Student: The target is the bacterial CRISPR type III-B/RAMP module-associated protein Cmr5: MTNLDFLSMKTGQAMVEGKGPVKDKENVATKGLGVLLENGPYGLMLYLQTAKSDIAKHYLKELVGLCGEKHVAIYLGKPAPSGQNLKEIAAWLRELAQELERYLFVKGLWEQSLTYARYHAKALDDGGASGASKAQEEGE

The starting nanobody, numbered sequentially, is: QVQLQESGGGLVQAGGSLRLSCAASGNLSSLGPMGWYRQAPGKEREFVAGIRGRSTSYADSVKGRFTISRDNAKNTVYLQMNSLKPEDTAVYYCAAVNRRTFELYWGQGTQVTVSS

Folding the sequences together gives this model.
């Protein structure tokens, strides 16, 4: 098991354990993945902050928190900001973007975390917290 | 397969200085970023300083007082700690990440005690 894959799975699960309707959790993860792929981590941060949704704010908290995990923090050279101060998070992302390797690393972690969050939300929508309910058919 | 050995800890008066060393040994071919964390009694391990290539970073509480540096020829990272305060009392841990596998290594820790 890779430490990074485990961290991404844990983060994705934590994202959907927050408050709010399961359908909204899936929608935020799906839209967030689109923003992340098109506009990168900085664009995703702005989307999640401006969505004016407790789900989106919780997702941003979990994604930034992932970058405070010691494996990630040591690799990046320092931990992500511990608070939810948008100016501090934006400055941190701009610093990472000066070295593309770090920025793309965070993009990959966040993509994987949102993917897991989407899968967990689908499992909860089908009535199973453990993922025992039937999978949703085509339409993704 | 990487071992990290800290040294240089001890007891020092407030306002004093210490220099910590962390020597890496073993399979170092992909050893990458390194850093220092510390843990005071009853608290979680917290970031102190990190070094990635030529880039260095510091916790706000130590900026201007602590300096991290790396001697790649000796595979050793240093933490120069100046103007020490009782609040700096902790076990200091060296950490490193393999750039290829992302395996995390920790040293055994070295005690720093700052008396007032």

Tutor: All structures and outcomes here are predictions, with no measured affinity behind them.

Student: What happens with A95S/V97K? The binder's Ala95 and Val97, in CDR3, both rest against target Ile74.

Tutor: That mutant underperforms badly in silico, with no reliable binding mode. Polar and charged side chains probably suit this hydrophobic spot poorly, though either edit could be responsible.

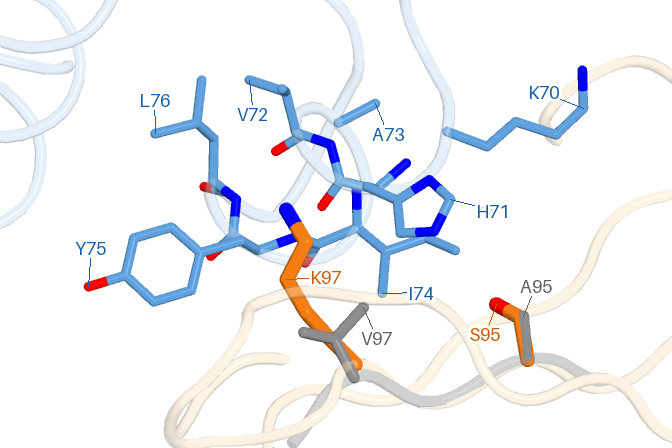
V97K and A95S overlaid on the earlier pose near target Ile74, with old side chains gray, new ones orange and target residues blue. Dashes in these pictures mark polar contacts in a single prediction; only those that persist from model to model count as bonds in the text.

Student: And M34A/S57A? Met34 in CDR1 has no consistent contact, while Ser57 in CDR2 leans on target Lys78.

Tutor: It is superior by the score and becomes the working design. Ala34 grazes target Ile74, and Ala57 stays against Lys78. Binder Arg99 gains a salt bridge to target Glu99, and binder Phe102 a backbone hydrogen bond to target His71. Smaller side chains may let the loops settle, but neither edit is isolated.

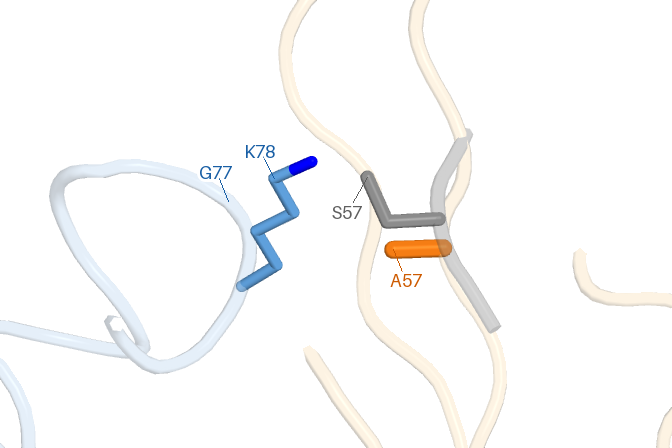
S57A beside target Gly77 and Lys78.

Student: What about L104T, where the binder's CDR3 leucine lies against target His71?

Tutor: The score is essentially level, so Leu104 stays. Threonine keeps that contact, although binder Phe102 loses its backbone hydrogen bond. The position seems to tolerate a smaller, uncharged residue.

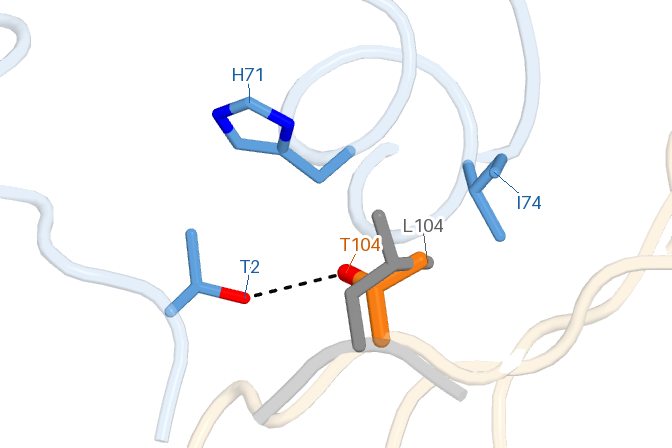
L104T with target Thr2, His71 and Ile74.

Student: Suppose we take P33V/L104K. Pro33 in CDR1 meets target Tyr75, and binder Leu104 meets His71.

Tutor: This is far inferior by the score, and no dependable pose emerges. Losing proline might loosen CDR1, or lysine might be unwelcome near target His71 and Lys70.

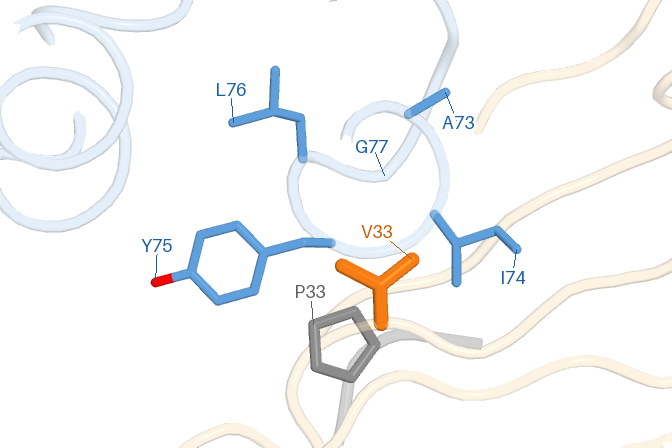
P33V superimposed on the earlier pose near target Ile74 and Tyr75.

Student: How does G32A/E103D fare? Gly32 in CDR1 has no lasting contact, and Glu103 in CDR3 only brushes target Met1 and His71.

Tutor: It outperforms the working design in silico and replaces it. Ala32 still makes no regular contact, and Asp103 just skims His71. The contacts don't explain the gain.

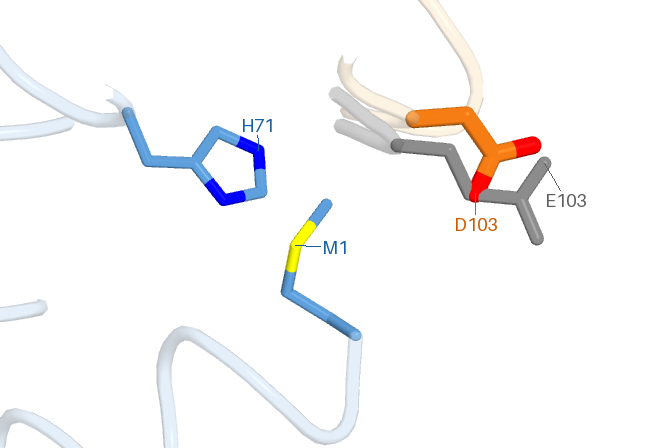
E103D near target Met1 and His71.

Student: Take R52F/L104E. Arg52 in CDR2 forms salt bridges with target Glu99 and Glu101, hydrogen-bonds to Tyr75's backbone, and lies against the like-charged Arg102. Binder Leu104 touches His71.

Tutor: The mutant underperforms by a wide margin in silico and docks differently. Phe52 lands on the target's Leu104, Phe105, Gly108 and Leu109, while binder Glu104 grazes Tyr75. Losing arginine's polar links plausibly unseats the binder, though the glutamate may contribute.

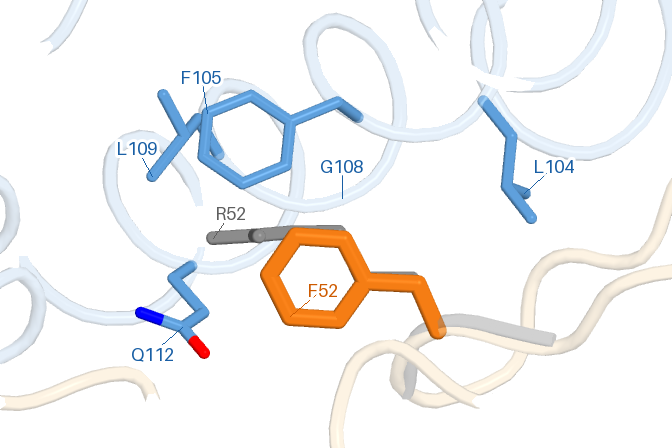
R52F with the old binder overlaid on the new pose, near target Leu104, Phe105, Gly108 and Leu109.

Student: What of R52K/F102L? Arg52 has those same partners. Phe102 in CDR3 contacts target Met1, Leu4, Tyr75 and Phe105, with its backbone bonded to His71.

Tutor: By the score, it is inferior. Lys52 touches target Leu76 and Arg102 but makes neither salt bridge nor the hydrogen bond. Binder Leu102 keeps Leu4, Tyr75 and Phe105 but loses Met1 and the His71 bond, and binder Arg99 lets go of Glu99. Lysine may lack arginine's reach and multiple hydrogen-bond donors, but the two edits are confounded.

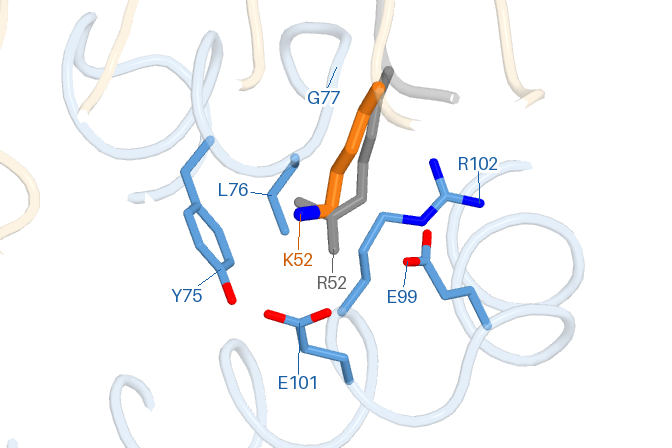
R52K among target Tyr75, Leu76, Glu99, Glu101 and Arg102.

Student: And V97F alone? The binder's valine now touches target Ile74 and Tyr75.

Tutor: It underperforms heavily in silico. Phe97 keeps both partners, and binder Pro33 and Leu104 pick up Ile74. However, the binder loses Arg99's bridge to Glu99, Phe102's backbone bond and framework Trp106's contact with Ile74. The bulky ring probably displaces its neighbors.

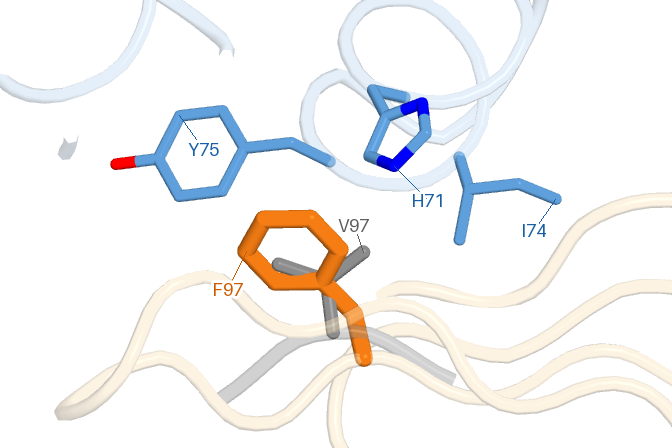
V97F beside target His71, Ile74 and Tyr75.

Student: What does R52Q do, given arginine's links to target Glu99, Glu101 and the Tyr75 backbone?

Tutor: It proves inferior by the score. Gln52 retains the hydrogen bond and touches target Leu76 and Arg102, but cannot form salt bridges. Binder Arg99 also loses Glu99, and Phe102 its backbone bond. Hydrogen bonding alone appears insufficient beside these glutamates.

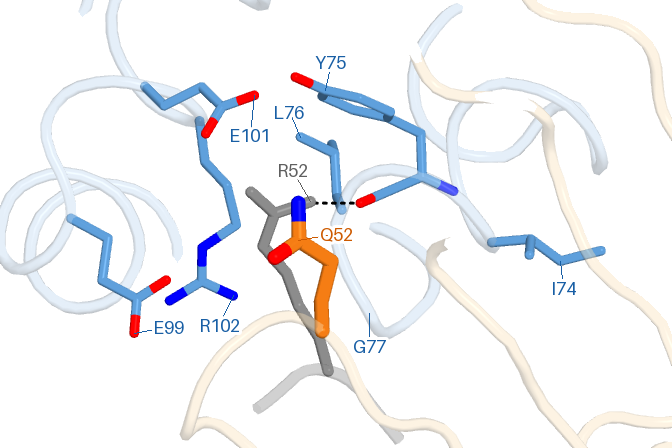
R52Q with target Tyr75, Glu99, Glu101 and Arg102.

Student: Consider I51A/R99E. Ile51 in CDR2 grazes target Gly77, and Arg99 in CDR3 pairs with target Glu99 and Glu101.

Tutor: In silico, this one underperforms. Ala51 still grazes Gly77, while the binder's new glutamate rests on Tyr75, close to target Glu101. Binder Leu104 gains Lys70, but Phe102's backbone bond and Trp106's Ile74 contact go. Trading attraction for repulsion is the likely cost, though I51A is not tested separately.

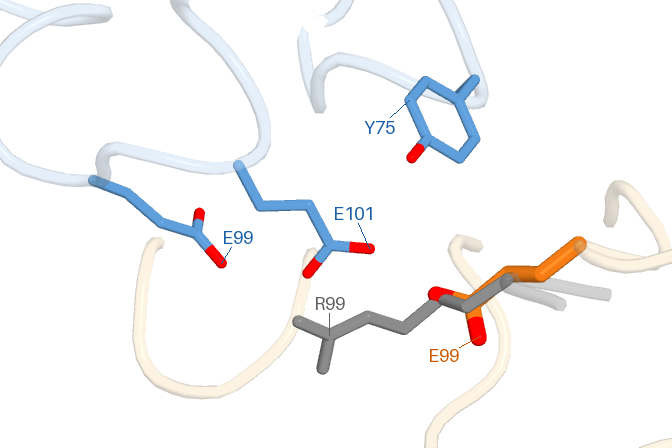
R99E near target Tyr75, Glu99 and Glu101.

Student: How about V97M/F102Y? Binder Val97 touches Ile74 and Tyr75, while Phe102 meets Met1, Leu4, Tyr75 and Phe105 and bonds to His71.

Tutor: The pair is inferior by the score. Met97 trades target Ile74 for His71, and binder Pro33 and Leu104 gain Ile74. Tyr102 loses Met1 and the backbone bond. Either larger side chain may crowd the fit.

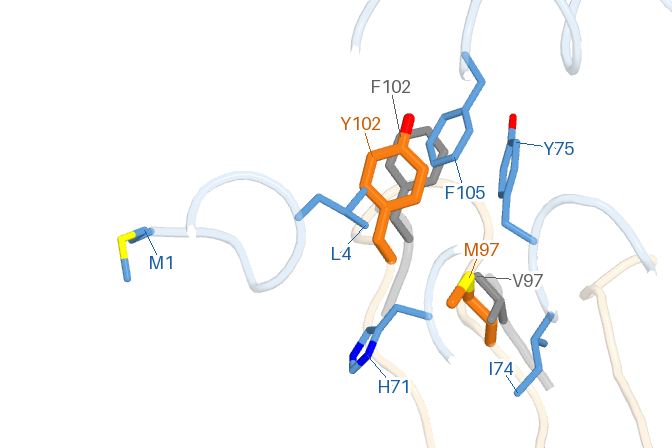
F102Y and V97M with target Leu4, His71, Ile74, Tyr75 and Phe105.

Student: And A32D/A34M in CDR1? Ala32 has no regular partner, and Ala34 lightly touches target Ile74.

Tutor: That underperforms drastically in silico, leaving no trustworthy pose. The starting design docks with Met34, so suspicion leans toward Asp32 or the combination, but the contacts offer no explanation.

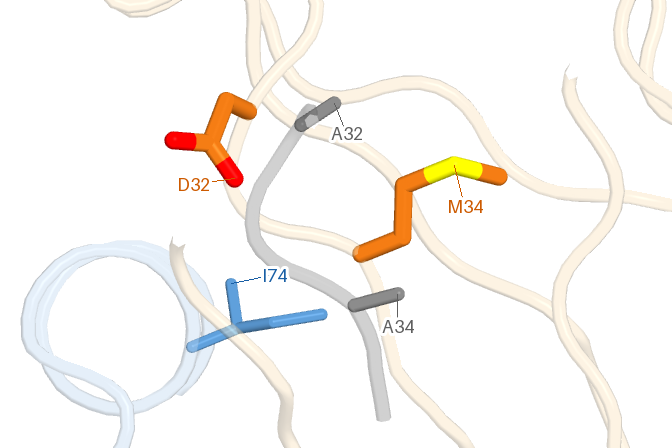
A34M and A32D with target Ile74.

Student: What about F102L by itself? The binder's ring sits against target Met1, Leu4, Tyr75 and Phe105, and its backbone bonds to His71.

Tutor: This mutant is superior by the score and becomes the working design. Leucine gives up Met1 but keeps the rest, including the hydrogen bond. A smaller, flexible hydrophobic side chain may fit this patch more easily. That also points to lysine as the likely problem in R52K/F102L.

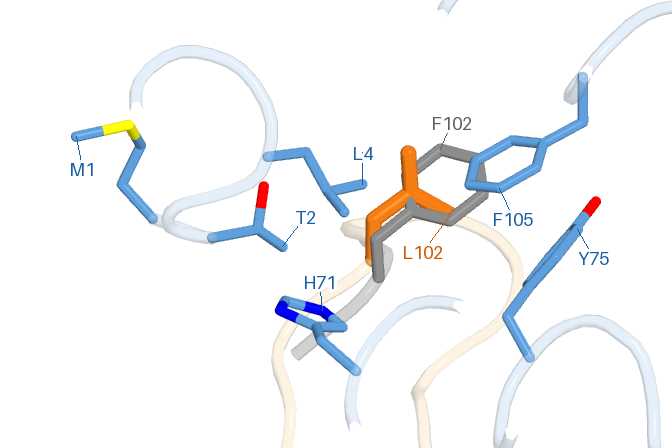
F102L among target Met1, Leu4, His71, Tyr75 and Phe105.

Student: How does G50H/I51S do? Both CDR2 residues only skim target Gly77.

Tutor: It underperforms the working design in silico. His50 reaches target Ala73, Ile74 and Gly77, Ser51 loses regular contact, and binder Val97 gains His71. Meanwhile, binder Ala95 and Trp106 lose Ile74, and framework Arg45 loses Lys70. Histidine may wedge the surfaces apart, or losing isoleucine may unsettle CDR2.

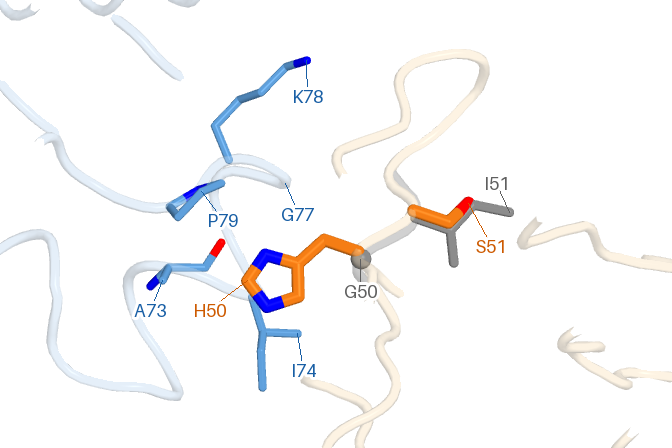
G50H and I51S near target Ala73, Ile74 and Gly77.

Student: And R52A/L102Y? Binder Arg52 bridges to Glu99 and Glu101, bonds to Tyr75's backbone and touches Tyr75, Leu76 and Arg102. Binder Leu102 contacts Leu4, Tyr75 and Phe105 and bonds to His71.

Tutor: The result is inferior by the score. Ala52 retains only target Arg102, Tyr102 keeps its packing without the His71 bond, and binder Arg99 loses Glu99. Both edits remove polar links, so both may contribute.

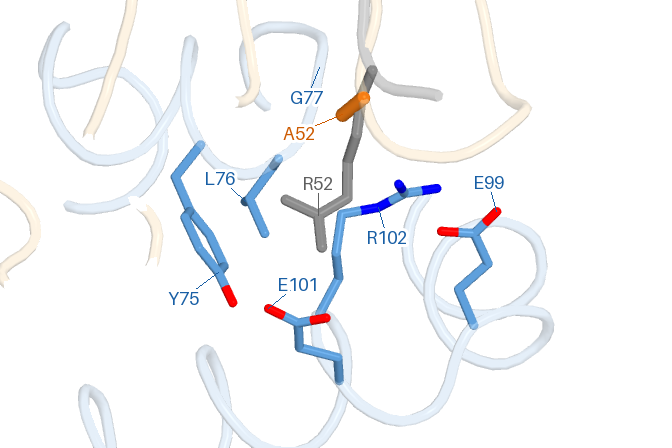
R52A with target Tyr75, Glu99, Glu101 and Arg102.

Student: Which design is best overall?

Tutor: The one carrying G32A/M34A/S57A/F102L/E103D. It is far superior to the start by the score, with a confidently predicted interface: QVQLQESGGGLVQAGGSLRLSCAASGNLSSLAPAGWYRQAPGKEREFVAGIRGRSTAYADSVKGRFTISRDNAKNTVYLQMNSLKPEDTAVYYCAAVNRRTLDLYWGQGTQVTVSS

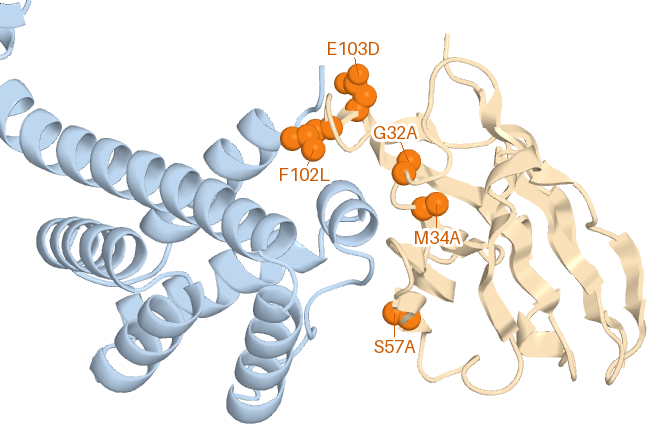
The final complex, with the target pale blue, the binder pale orange and side chains that differ from the start as orange spheres.

Student: So what does this target want from a binder?

Tutor: The predictions favor arginines at binder positions 52 and 99, facing target Glu99 and Glu101. Around target Ile74 and Tyr75, they favor the binder's compact, nonpolar Pro33, Ala95 and Val97. At binder position 102, leucine is preferred to phenylalanine against target Leu4, Tyr75 and Phe105, with its backbone bonded to His71. Leucine or threonine serves at binder position 104.

The framework contributes too: Tyr37, Arg45 and Trp106 cover the target's Lys70 and Ile74 between them, and Phe47 meets Lys78 and Pro79. The binder's Ala32, Ala34, Ala57 and Asp103 are favored only in the pairs tested.

The predictions argue against replacing Arg52 or putting a bulky ring at binder position 97. Less certainly, since these edits come paired with others, they disfavor an acid at binder position 99, charges at 32, 97 or 104, histidine at 50 and tyrosine at 102.